Client: The target is a YqeG family HAD IIIA-type phosphatase.

Target sequence: MNDPLKPDEYVARVASIDFGALAERGIRYFCFDVDNTLVPQHGHEIVPSAKEAIAMARQAGHIEDICLISNVMFRGRRITRLERIAADLEIEKVFPALLFTRKPGPTPFRWALEKLGSRPEETCMVGDQIFSDILGGNRFGFYTILVTSLGQDHWSTRLTGRRTRERRLIARYGLKPRE

Starting binder: MSESEEKKEELMEEVEEALNEIEAELYAKEFALEKAIEESGSGNAKKAFRAFQLVKNVFYIVANMIIKKLE

Backbone model:
Amino acid sequence: MNDPLKPDEYVARVASIDFGALAERGIRYFCFDVDNTLVPQHGHEIVPSAKEAIAMARQAGHIEDICLISNVMFRGRRITRLERIAADLEIEKVFPALLFTRKPGPTPFRWALEKLGSRPEETCMVGDQIFSDILGGNRFGFYTILVTSLGQDHWSTRLTGRRTRERRLIARYGLKPRE
Amino acid sequence: MSESEEKKEELMEEVEEALNEIEAELYAKEFALEKAIEESGSGNAKKAFRAFQLVKNVFYIVANMIIKKLE
């Protein structure tokens, strides 16, 4: 079961995640996508509400452990940026998924289970892309949360089917983001 | 940052977006082929899937070459 393209939850923002409710269900280990989930693509500032929500959930004991998984194509500034974002979030466990180890492939999710010391059913993948975060997370048995992308329209996005394909899936599943 | 460095960064961002979009298409098509195999059970469908996985691998090799030239 089921459709591996279908997220278990769809939220408007990270702050809308009910970490307490998830913890009560035994889901206490979290993997976060970075770009357009916590930080606008190529941006430098973590969305304040997301940072606050994560910090509060950790302080309340709802998050047992946490990591970042980010698909990255270029080394250098992209890696330094990822490290700075992780440091700002006080997250030590970071997987820069370079070209041959990218989501939705298995490597980042296997790494997450090992680093977090968690079982798949205890682990949640949070991200903004269905064919990356949701597909990869579901294939590994993680709980999956789709977040409305922080991304802005770009000319290349208008010329491609990626956003159109995602919108069609969301509509097909009858999903509306929880505020 | 100089104007030259800024233009190089803009190019890198454009290349990233293009490669990410191609990658997303490859996974979407791979998923569609997996579903077709599951529903049909056809040996020809399985061979097509393996051929498609080779295409995906070639994409990553070419993408890596492009990335190295821009870094």

Consultant: Every structure and binding outcome here is predicted rather than measured.

Client: The first step makes the binder replacements p.Tyr60Ile and p.Leu70Trp. In the second helix, Tyr60 rests against target Leu99 and Phe100, and Leu70 against target Phe74. How does this change affinity?

Consultant: It probably lowers it sharply, so the starting design remains the reference. No reliable bound arrangement emerges. Losing an aromatic ring or crowding target Phe74 could be responsible.

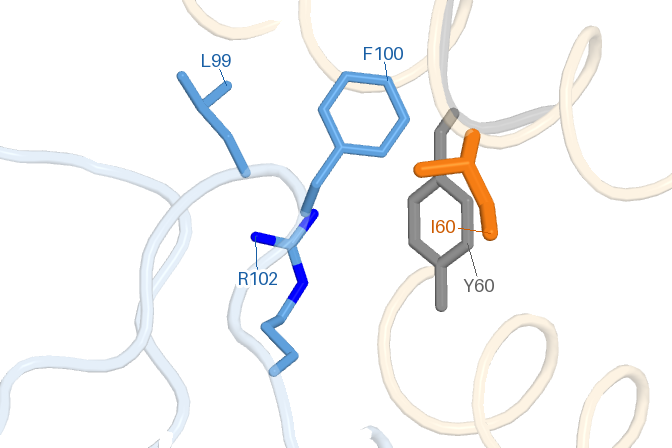
Binder p.Tyr60Ile near target Leu99 and Phe100, with the old side chain gray, the new orange and target residues blue. Here and below, any dashes link polar atoms that lie close in one sampled model; the text goes by what most predictions agree on, which may be fewer bonds.

Client: In the first helix, Asn20 hydrogen-bonds to target Arg102, while Glu21 engages target Thr160 and Arg162. Quick check on p.Asn20Tyr with p.Glu21Asp: gain, loss, or wash?

Consultant: A predicted loss, so neither stays. Tyr20 meets target Gln41 and Met73; Asp21 keeps the Arg162 salt bridge and bonds to target Ser156 and Thr157. These may not repay the lost Arg102 bond and reduced packing elsewhere on target Met73 and Phe74.

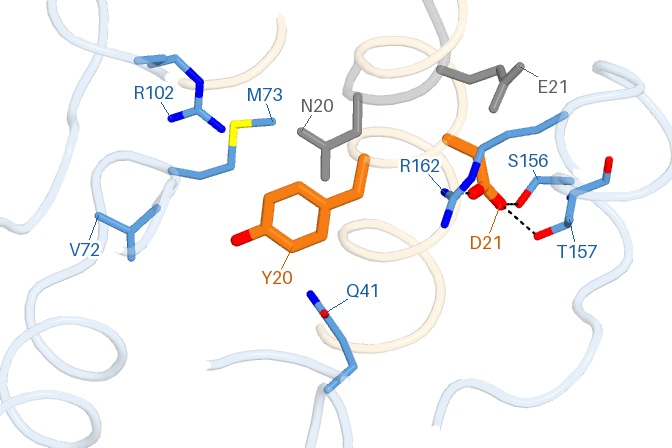
Binder p.Asn20Tyr and p.Glu21Asp with target Met73, Arg102 and Arg162.

Client: Glu23 forms a salt bridge with target Arg102, and terminal Glu71 contacts target Phe74 and Arg75. What is the expected outcome of p.Glu23Asp with p.Glu71Gln?

Consultant: Probably greatly diminished binding; both are dropped. The binder cannot be placed with confidence, leaving no contacts to explain why shortening one acid and neutralizing another costs so much.

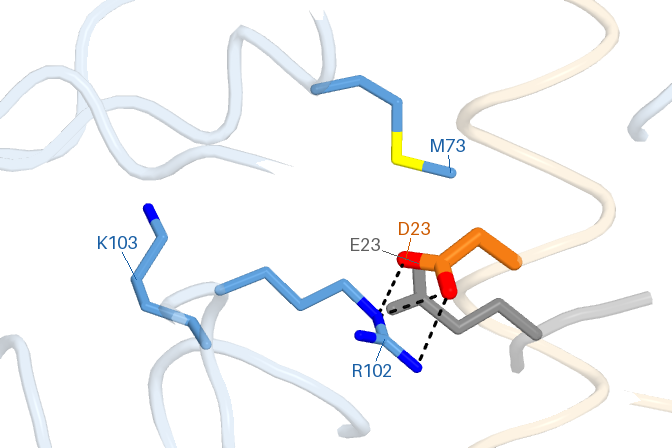
Binder p.Glu23Asp beside target Met73, Arg102 and Lys103.

Client: Ala24 touches target Arg162, and Ile67 lies against target Met73, Phe74 and Leu99. Might p.Ala24Tyr with p.Ile67Thr bind more poorly?

Consultant: No; it is predicted to bind better and becomes the reference. Tyr24 reaches target Gln129, Phe131, Arg162 and Glu166, hydrogen-bonding to Glu166 and the backbone of target Ile130 and Phe131. Thr67 gives up Leu99. The ring plausibly fills space that alanine leaves empty, though neither replacement is tested alone.

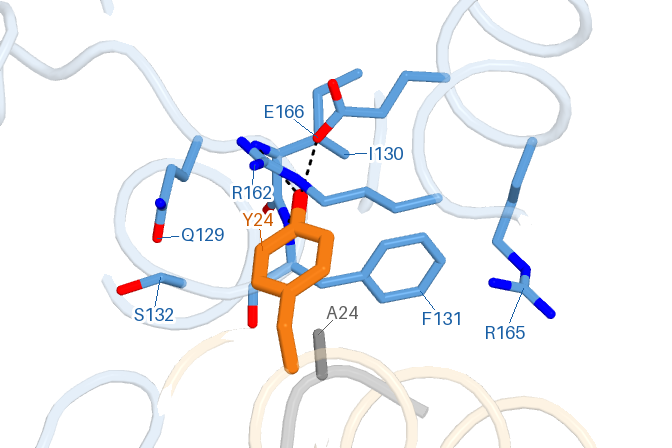
Binder p.Ala24Tyr among target Phe131, Arg162 and Glu166.

Client: Glu13 leans on target His42, while Ile37 has no lasting target contact. How do p.Glu13Asn and p.Ile37Val change affinity?

Consultant: They probably leave it about unchanged, and the reference stands. Asn13 hydrogen-bonds to target His42 and Arg78; Val37 remains uninvolved. The new bonds may merely replace bonds to water.

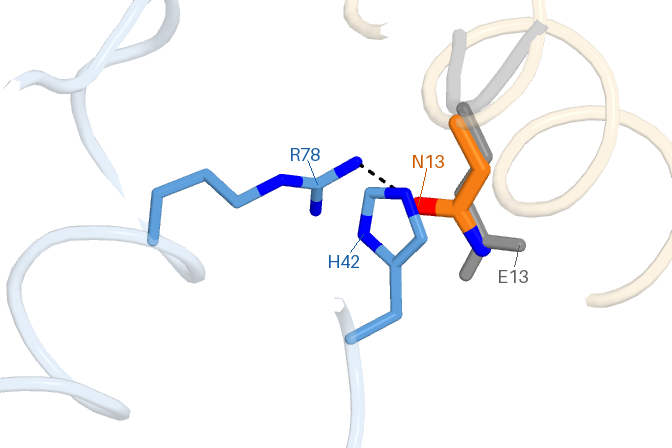
Binder p.Glu13Asn with target His42 and Arg78.

Client: Next come p.Glu13Pro, p.Phe31Ser, p.Thr67Ile and p.Glu71Met. Glu13 touches target His42; Phe31 nestles among target Pro4, Leu5, Phe131 and Leu135; Thr67 and Glu71 share target Phe74. Gain, loss, or wash?

Consultant: An expected loss, so none is kept. Ser31 retains only Leu5 and Phe131, Pro13 grazes target Arg78, Ile67 regains target Leu99, and Met71 meets target Arg75. Stripping a ring from a hydrophobic patch and putting proline inside a helix are both plausible costs.

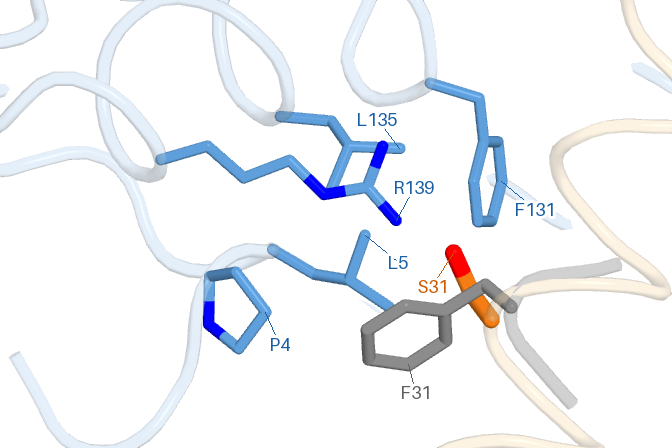
Binder p.Phe31Ser facing target Pro4, Leu5, Phe131 and Leu135.

Client: Glu17 hydrogen-bonds to target His42 and His154, and Glu13 also touches His42. What should we expect from p.Glu13Asn with p.Glu17His?

Consultant: Probably similar binding, with no change of reference. Asn13 keeps His42 and bonds to target Arg78. His17 lies against both histidines without the former hydrogen bonds, suggesting that neither acid is essential.

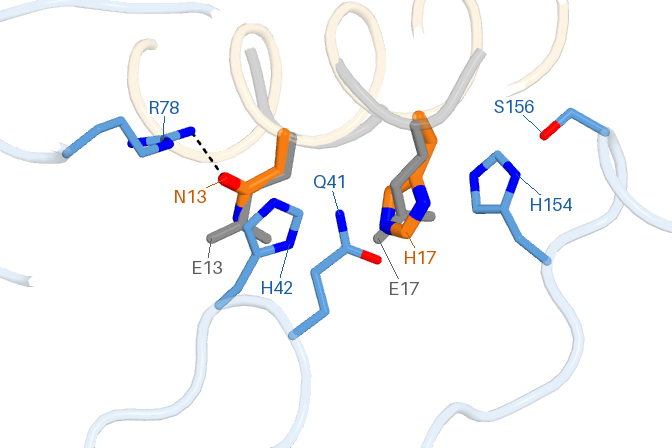
Binder p.Glu13Asn and p.Glu17His near target His42, Arg78 and His154.

Client: Consider p.Ala18Val, p.Tyr24Ser, p.Phe31Tyr and p.Thr67Ile. Ala18 touches target Trp155, Tyr24 and Phe31 share target Phe131, and Thr67 meets target Met73 and Phe74. Might this variant bind more poorly?

Consultant: No; predicted binding is similar, and the reference holds. Ser24 loses most of the tyrosine's contacts, and Tyr31 keeps only target Pro4 and Leu5. Val18 against Trp155 and Ile67 regaining target Leu99 may compensate, or Tyr24 may matter less than its contacts suggest.

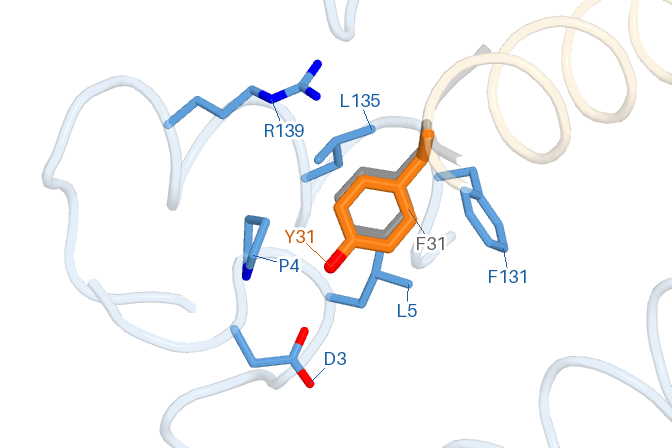
Binder p.Phe31Tyr beside target Pro4, Leu5 and Phe131.

Client: Along the first helix, Glu17 bonds to target His42 and His154, Glu21 pairs with target Arg162, Glu25 pairs with target Arg165, and Ala28 touches target Phe131 and Arg165. How do p.Glu17His, p.Glu21Ser, p.Glu25Leu and p.Ala28Val change affinity?

Consultant: They probably raise it, and all four enter the reference. His17 rests on His154, Ser21 hydrogen-bonds to target Ser156 and the Thr157 backbone, Leu25 covers target Thr160, and Val28 keeps alanine's partners. Binder Tyr24 trades its backbone bonds for one to Arg165. Close packing and a compact hydroxyl group may outweigh flexible salt bridges, but no single replacement can take the credit.

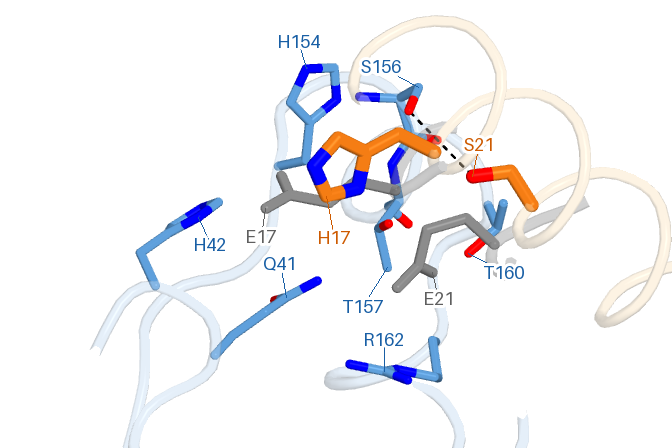
Binder p.Glu21Ser and p.Glu17His with target His154, Ser156 and Thr157.

Client: Ala18 now only brushes target Ser156, and Asn57, in the second helix, has no consistent partner. Is p.Ala18Ile with p.Asn57Tyr a gain, loss, or wash?

Consultant: A predicted gain, and both join the reference. Ile18 settles against target Trp155 and Tyr57 against target Phe100, which binder Asn64 releases. Binder Glu14 also gains a hydrogen bond to Trp155. Burying aromatic target surface probably helps, at either site or both.

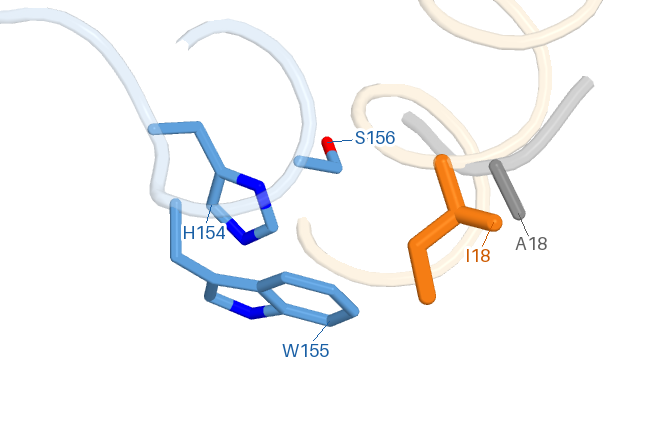
Binder p.Ala18Ile alongside target His154, Trp155 and Ser156.

Client: Leu19 contacts target Met73. Tyr24 lies against target Phe131, Thr160 and Arg162 and bonds to target Arg165. What is expected of p.Leu19Met with p.Tyr24Phe?

Consultant: Probably much weaker binding, so the reference stays. No dependable complex is modelled. Phenylalanine lacks the hydrogen-bonding hydroxyl, but an earlier design tolerates serine there with little contact, so the more flexible Met19 could also be responsible.

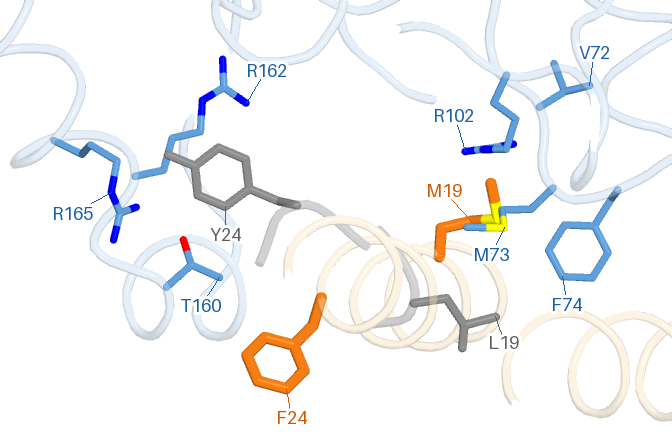
Binder p.Leu19Met and p.Tyr24Phe, overlaid on the reference pose, near target Met73, Arg162 and Arg165.

Client: Glu9 pairs with target Arg77 and Arg78, Met12 touches target Phe74 and Arg77, Glu16 engages target His42, Met73, Phe74 and Arg78, and Asn20 bonds to target Arg102. Might p.Glu9Asp, p.Met12Gln, p.Glu16Ser and p.Asn20Lys weaken binding?

Consultant: Yes, far poorer binding is expected, and all are discarded. The binder's placement becomes uncertain, so I can only infer causes: less nonpolar cover for Phe74, weaker pairing with Arg78, or lysine repelling Arg102.

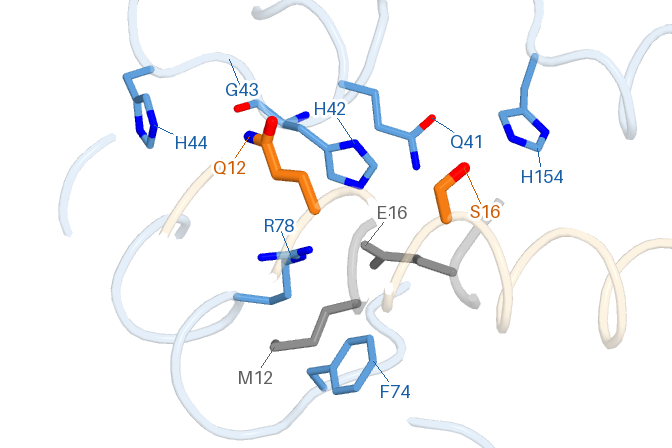
Binder p.Glu16Ser and p.Met12Gln, overlaid on the reference pose, near target His42, Phe74 and Arg78.

Client: In the second helix, Val62 has no regular target contact and Asn64 touches target Leu99. How do p.Val62Ala and p.Asn64Leu change affinity?

Consultant: Probably very little; neither is adopted. Ala62 stays out of the interface and Leu64 still meets only Leu99, so the added hydrophobicity apparently finds little more to bury.

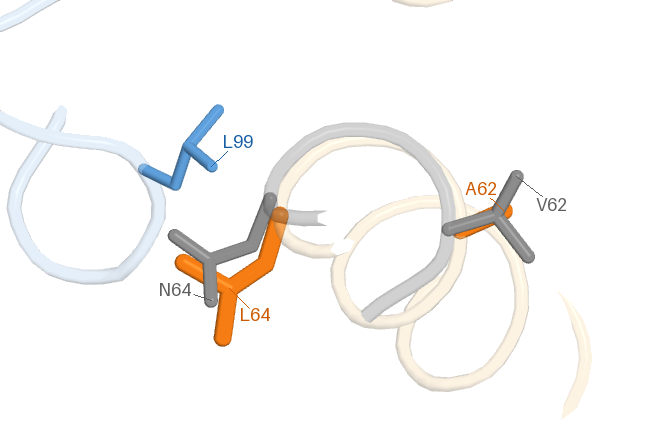
Binder p.Val62Ala and p.Asn64Leu with target Leu99.

Client: Ala63 and Asn64 both sit against target Leu99. Gain, loss, or wash for p.Ala63Met with p.Asn64Val?

Consultant: A predicted wash, leaving the reference intact. Val64 keeps Leu99 while Met63 switches to target Met73, seemingly an even exchange of nonpolar contacts.

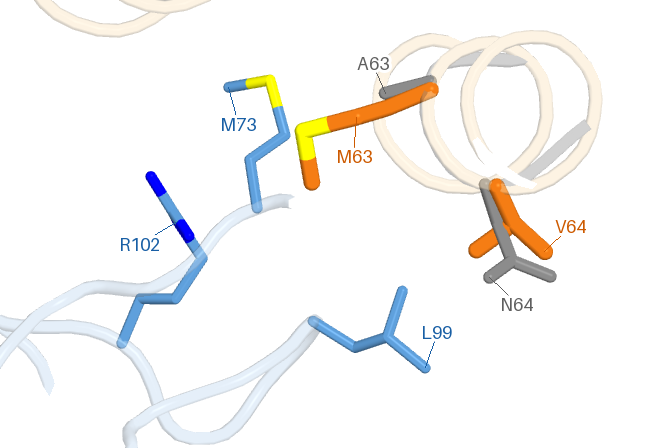
Binder p.Ala63Met and p.Asn64Val near target Met73 and Leu99.

Client: Glu16 and Glu23 form salt bridges with target Arg78 and Arg102, respectively. Tyr27 bonds to the target's Lys103 backbone and touches its Pro104 and Phe131, while Val28 meets target Phe131 and Arg165. What is the expected outcome of p.Glu16Tyr, p.Glu23Asp, p.Tyr27Ile and p.Val28Met?

Consultant: Probably diminished binding, so none carries forward. Tyr16 bonds to the target's Asn71 backbone but forms no salt bridge, and Ile27 loses Lys103. Asp23 keeps its bridge and Met28 keeps valine's partners, which points tentatively to positions 16 and 27.

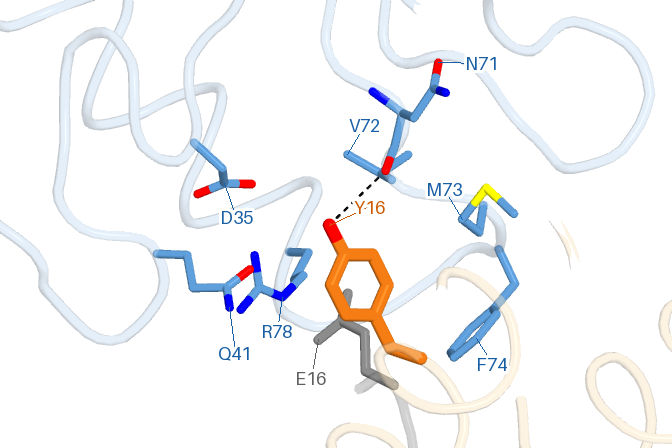
Binder p.Glu16Tyr among target Asn71, Met73, Phe74 and Arg78.

Client: Which design is best overall?

Consultant: The one carrying p.Glu17His, p.Ala18Ile, p.Glu21Ser, p.Ala24Tyr, p.Glu25Leu, p.Ala28Val, p.Asn57Tyr and p.Ile67Thr. It is predicted to bind far better than the start, with a confidently modelled interface.

Its sequence: MSESEEKKEELMEEVEHILNSIEYLLYVKEFALEKAIEESGSGNAKKAFRAFQLVKYVFYIVANMITKKLE

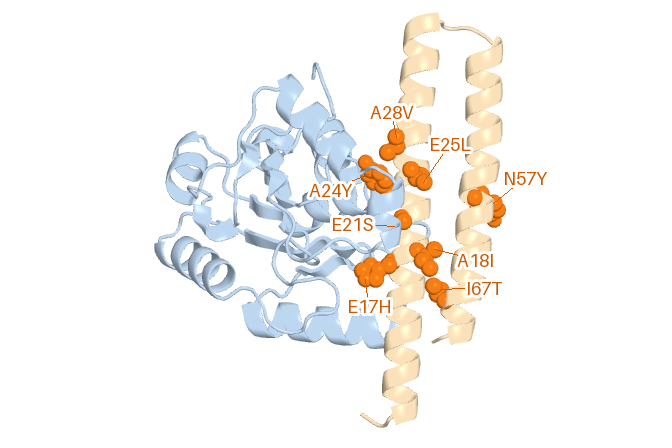
The whole final complex, with the target pale blue, the binder pale orange and side chains that differ from the start as orange spheres.

Client: What does this target want from a binder?

Consultant: The predictions favor a first helix that carries most of the interface, though grouped replacements leave individual roles inferred. Binder Glu9, Glu16, Glu23 and Glu34 supply acids for target arginines, and neutral Asn20 bonds to target Arg102. The middle favors a small hydrogen-bonding Ser21 surrounded by nonpolar Ile18, Leu25 and Val28. Aromatics at 24, 27 and 31 gather around target Phe131, binder Tyr57 and Tyr60 cover target Phe100, and binder Met12, Leu19 and Leu70 cover target Met73 and Phe74.

Binder positions 13, 17, 37 and 62 to 64 tolerate some variation. The predictions disfavor combinations that put proline in the first helix, remove the acid at 16, place lysine or tyrosine at 20, or strip the rings from 27, 31 or 60. Even conservative pairs, p.Leu19Met with p.Tyr24Phe and p.Glu23Asp with p.Glu71Gln, are expected to be very costly.